Engineer: A phenylalanine juts from the very start of the target chain, an rRNA adenine N(6)-methyltransferase from Bilateria. The target sequence is MFQREFALRLVAKPGDKSYCKLSINTQLLARVDHLMKVGKNNFGPPPEVESSVVRIEPKNPPPPINFQEWDGLVRITFVRKNKTLSAAFKSSAVQQLLEKNYGIHCSIHNIIIPEDFSIADKIQQILTSTGFSDKRAHSMDIDDFMRLLHGFNAEGIHFS

The starting minibinder is SPISPLILDVVPRNSKTQKEVYLILLEILLEEKEKEYKRRKKSGGSDEDKKQIEMMKDLIKKLERMMREAKKQ

How do they meet?

Analyst: Every structure and outcome here is a computed prediction, not a measurement. That residue, target Phe2, touches the binder's second helix. The binder's first helix lies across target Phe6 and Leu29, and its strand pairs with target Val54 and Ile56. Each candidate is compared with the template, the best design so far.

Engineer: What about Ile7 to Thr with Lys33 to Gln?

Analyst: The modelled interface improves greatly, and this becomes the template. In the binder's strand, Ile7 only grazes the target, whereas Thr7 makes backbone hydrogen bonds with target Ser52 and Val54 and rests against Val53. Binder Gln33 keeps the lysine's contacts with target Gln3 and Phe6. Longer strand pairing is a plausible cause, but neither mutation is tested alone.

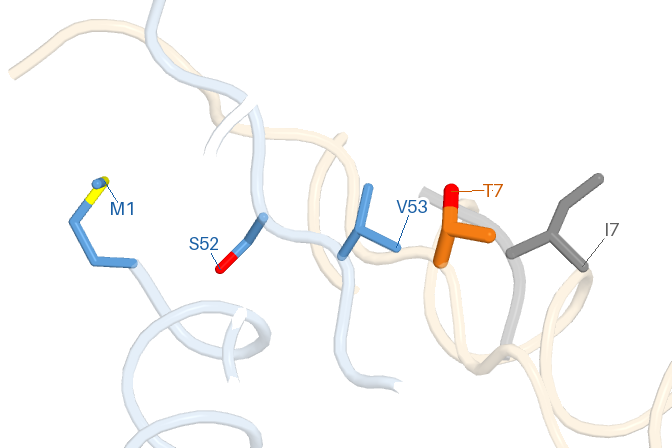
Ile7 to Thr near target Met1, Ser52 and Val53, with the old side chain gray, the new one orange and target residues blue. Each close-up shows one of several predicted models, with close polar atoms joined by dashes; a bond that most other predictions lack is treated as absent in the text.

Engineer: And Ile3 to Ala, in the binder's opening loop?

Analyst: Predicted binding is essentially unchanged, so the template stays. The isoleucine only brushes target Glu50, leaving little for alanine to lose.

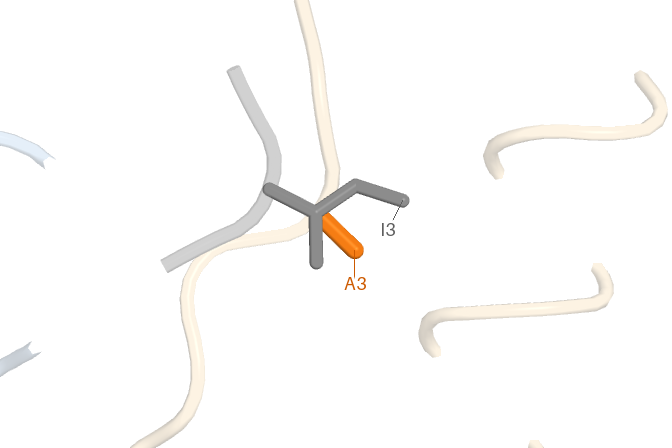
Ile3 to Ala, with no target residue close enough to draw.

Engineer: Leu25 to Tyr, in the first helix?

Analyst: That is expected to be a much weaker binder. Leucine nestles against target Thr26, Ala30 and Ile56. Tyrosine loses Ala30, and binder Leu29 loses target Ile56. The larger, polar-tipped ring probably fits this nonpolar patch poorly.

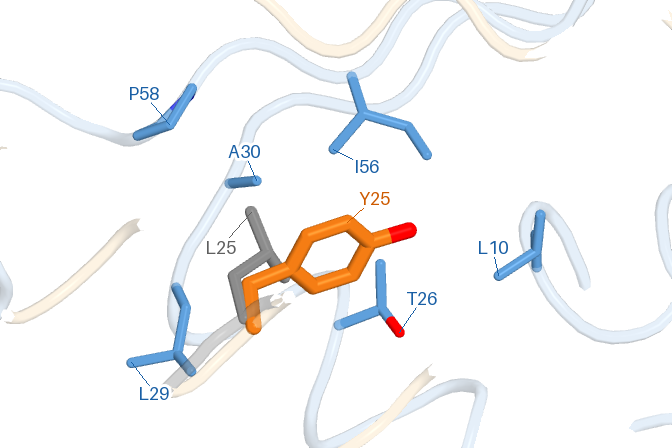
Leu25 to Tyr among target Leu10, Thr26, Leu29, Ala30, Ile56 and Pro58.

Engineer: Glu36 to Asn, further along that helix?

Analyst: The modelled interface deteriorates sharply. Glutamate forms a salt bridge with target Arg9, which the shorter, neutral asparagine hardly reaches. The binder shifts, and its Arg39 sits near target Arg9, so the acid may also offset repulsion between positive charges.

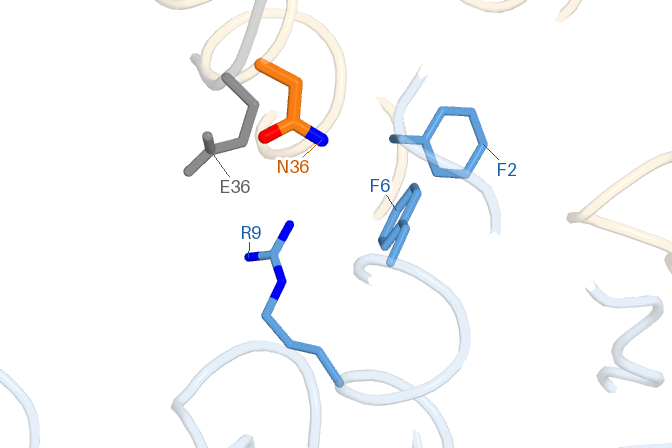
Glu36 to Asn near target Phe2, Phe6 and Arg9.

Engineer: Tyr22 to Leu with Arg40 to Gln?

Analyst: Together they are predicted to impair binding. Either residue at binder position 22 only skims target Pro58. Gln40 still touches target Phe2 but gives up the arginine's salt bridge to target Glu5, and binder Asp9 loses its bridge to target Arg55. Lost charge pairing could be responsible, though the mutations cannot be separated.

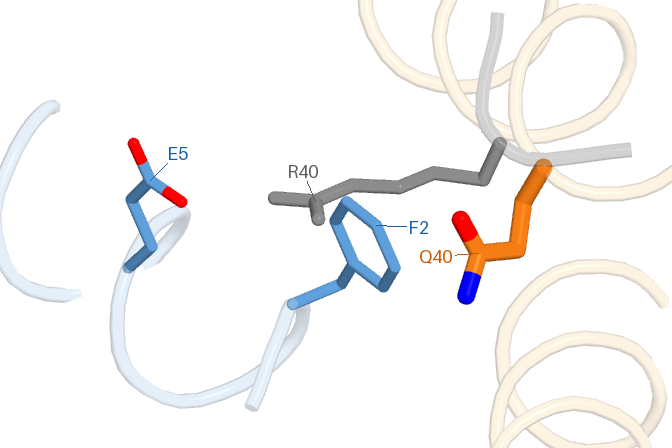
Arg40 to Gln beside target Phe2 and Glu5.

Engineer: Ser4 to Val with Leu8 to Arg?

Analyst: The prediction hardly moves, and neither is kept. Binder Ser4 hydrogen-bonds to the backbone of target Glu50, and Leu8 lightly touches the target; neither replacement holds a contact. The binder shifts, losing contacts at its Pro5 and Leu6 while its first helix gains packing, which may compensate.

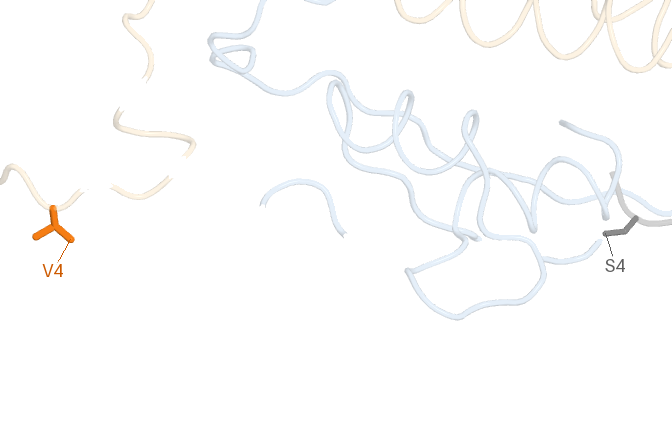
Ser4 to Val, with the old binder laid onto the new pose and no target residue close enough to draw.

Engineer: Thr7 to Leu with Asp49 to Leu?

Analyst: This pair is predicted to impair binding severely. The binder moves, position 7 loses its pairing with target Ser52 and Val54, and position 49, in the second helix, leaves target Phe2. Leucine at 7 echoes the poorly engaged starting isoleucine, but either mutation could be at fault.

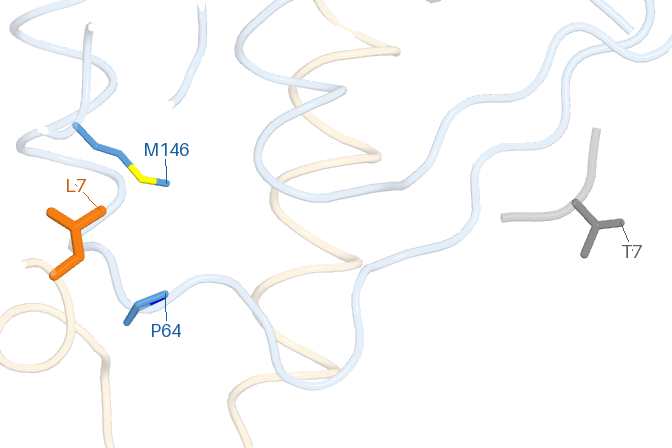
Thr7 to Leu near target Pro64 and Met146, with the old binder laid onto the new pose.

Engineer: Leu25 to Tyr combined with Glu36 to Tyr?

Analyst: A far weaker binder is expected. No reliable placement emerges, so new contacts cannot be read. The candidate gives up both the leucine against target Ala30 and the acid facing target Arg9, consistent with the earlier single mutations.

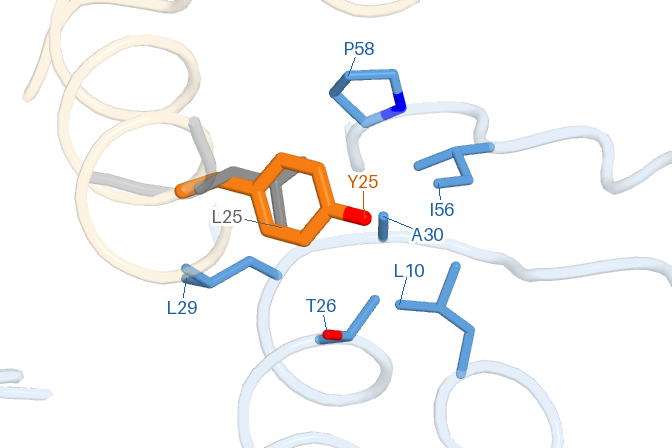
Leu25 to Tyr in the paired candidate, with target Leu10, Thr26, Leu29, Ala30, Ile56 and Pro58.

Engineer: Val10 to Trp, at the end of the binder's strand?

Analyst: Modelled binding stays about level, and valine remains. Valine touches target Ile56, while tryptophan lies against target Pro58 in a shifted pose. The bulk seems to trade contacts without a net benefit.

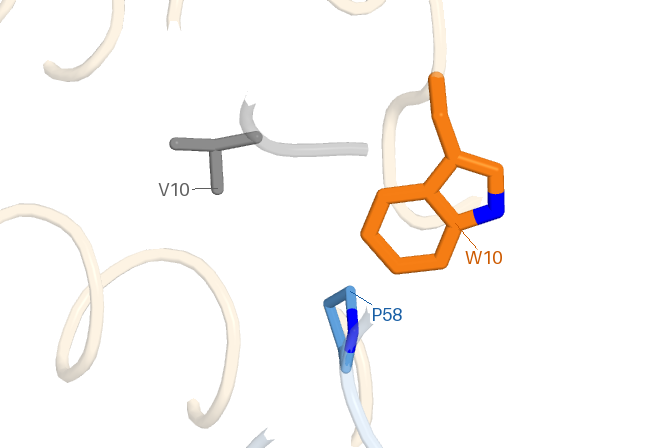
Val10 to Trp beside target Pro58, with the old binder laid onto the new pose.

Engineer: Ile24 to Phe with Glu36 to Ser?

Analyst: Here the modelled interface deteriorates. Binder Ile24 contacts target Leu29 and Phe67, but the ring keeps only Phe67. Binder Ser36 hydrogen-bonds to target Arg9 without supplying a charge. Every candidate replacing Glu36 fares worse, which suggests the charge matters, although Phe24 may contribute.

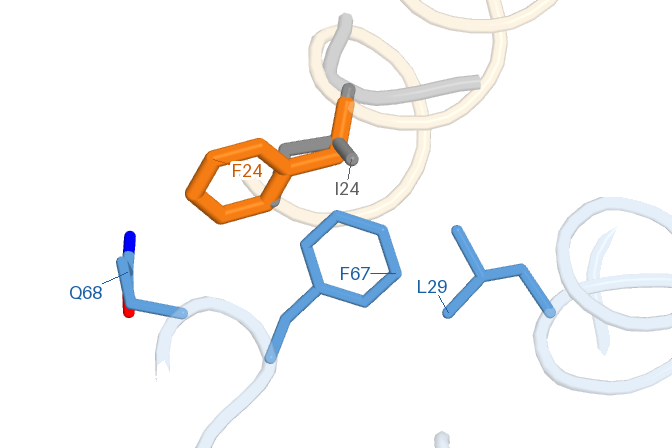
Ile24 to Phe near target Leu29, Phe67 and Gln68.

Engineer: Thr7 to Asn with Asp9 to Gln?

Analyst: Predicted binding is comparable, so the template stands. Both binder positions keep their backbone bonds to the target strand. Gln9 exchanges the salt bridge with target Arg55 for contact with Val53, so that bridge looks dispensable here. Asn7 behaves like threonine, suggesting that small polar residues suit this spot.

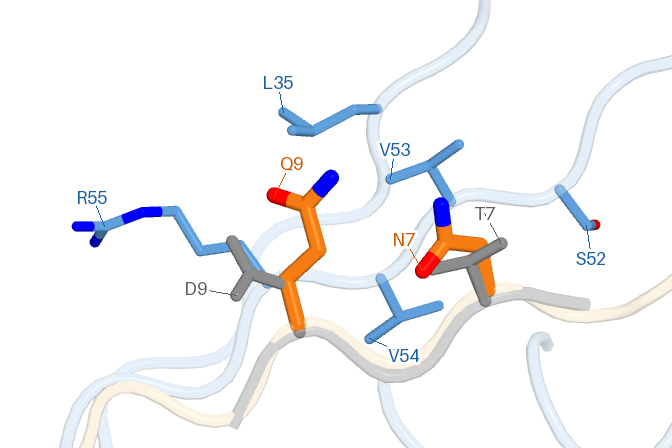
Thr7 to Asn and Asp9 to Gln along target Leu35, Ser52, Val53, Val54 and Arg55.

Engineer: Ser4 to His?

Analyst: This is predicted to improve binding, and it joins the template. Serine offers a hydrogen bond to the backbone of target Glu50. Histidine lies against target Arg4, Met36, Glu50, Ser51 and Ser52, hydrogen-bonding to both backbone and side chain of Ser52. Its polar ring probably fills a partly polar niche that serine and valine leave empty.

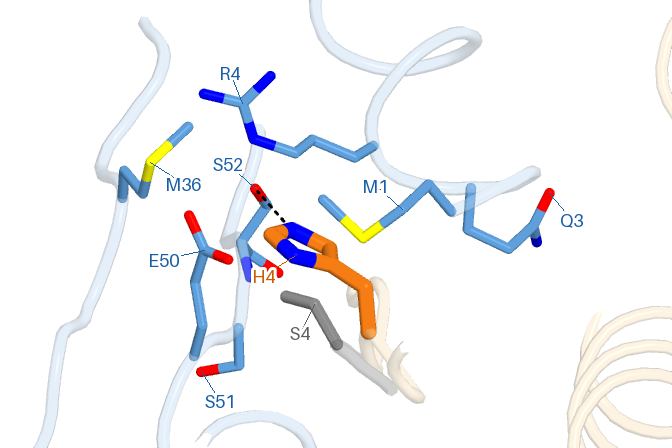
Ser4 to His among target Met1, Gln3, Arg4, Met36, Glu50, Ser51 and Ser52.

Engineer: Gln52 to Glu with Met55 to Asn, in the binder's second helix?

Analyst: The modelled interface holds steady, and neither is adopted. Binder position 52 goes from touching target Phe2 to hydrogen-bonding with the backbone of Met1 and Phe2. Asn55 bonds to target Gln3, where methionine has no lasting contact. Binder Ile53 loses Phe2, perhaps cancelling any gain.

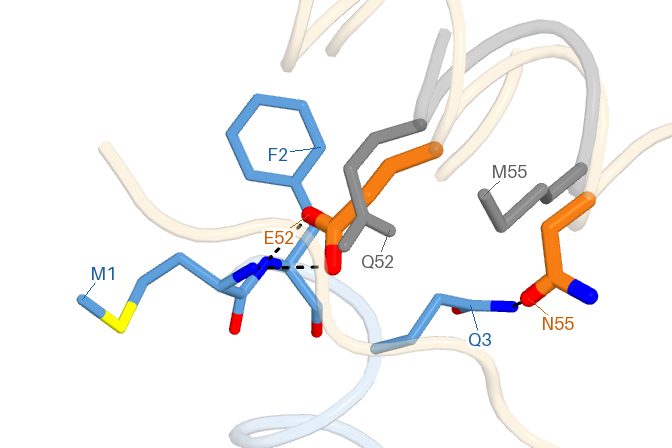
Gln52 to Glu and Met55 to Asn near target Met1, Phe2 and Gln3.

Engineer: And Met55 to Asn alone?

Analyst: It is expected to bind about as well as the template, which stays. Asparagine again bonds to target Gln3, but binder His4 loses its hydrogen bonds to target Ser52. Either the changes offset each other or those bonds matter less than the histidine's packing.

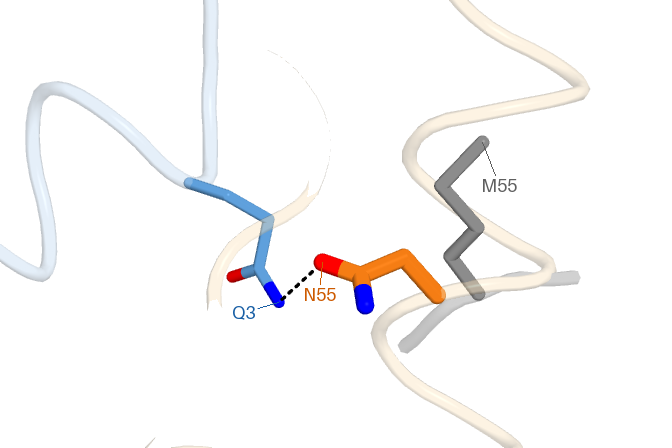
Met55 to Asn beside target Gln3.

Engineer: Lys61 to His?

Analyst: No real change is predicted, and lysine stays. Neither side chain at this second-helix position keeps contact with the target.

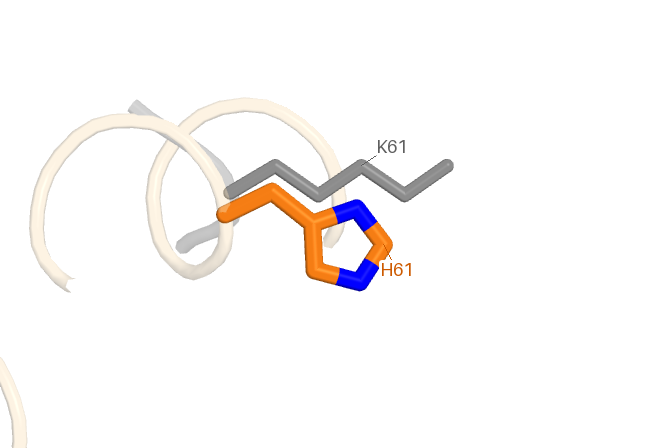
Lys61 to His, with no target residue close enough to draw.

Engineer: Pro2 to Met, at the binder's tip?

Analyst: Predicted binding is much the same, so proline remains. Its packing against target Met1 gives way to a backbone hydrogen bond with that residue, apparently an even exchange.

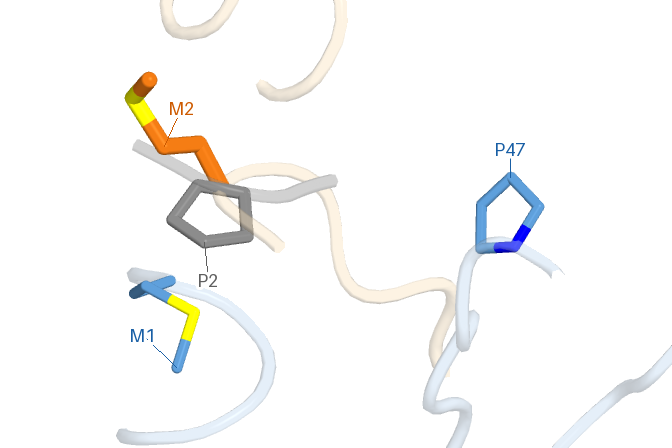
Pro2 to Met near target Met1 and Pro47.

Engineer: Which design comes out best?

Analyst: The one carrying Ser4 to His, Ile7 to Thr and Lys33 to Gln. It is expected to be a much stronger binder than the start, with a confidently modelled interface. Its sequence is SPIHPLTLDVVPRNSKTQKEVYLILLEILLEEQEKEYKRRKKSGGSDEDKKQIEMMKDLIKKLERMMREAKKQ

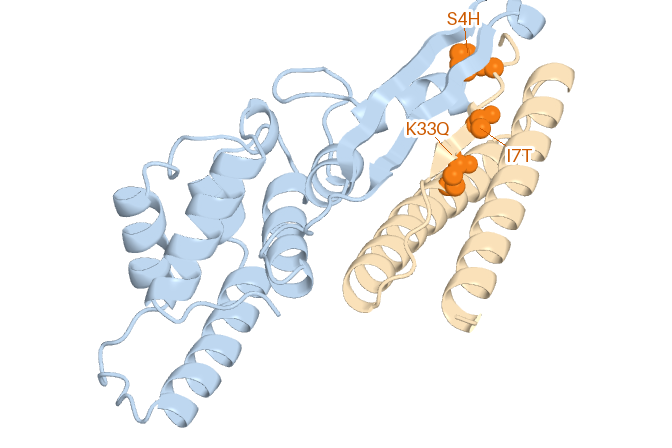
The final complex, with the target pale blue, the binder pale orange and side chains that differ from the start as orange spheres.

Engineer: So what does this target want?

Analyst: The predictions favor a binder strand paired with target Ser52, Val54 and Ile56, with a small polar residue at binder position 7 and histidine at 4 beside target Met36 and Ser52. On the first helix, they favor aliphatic side chains at 24 and 25 against target Leu29, Phe67, Ala30 and Ile56, and glutamate at 36 facing target Arg9. Binder Arg40, Asp49, Ile53 and Met56 help enclose target Phe2 in the best model, though none is tested alone. The predictions argue against tyrosine at 25 or a neutral residue at 36 and, less certainly, against leucine at 7 or 49 and phenylalanine at 24.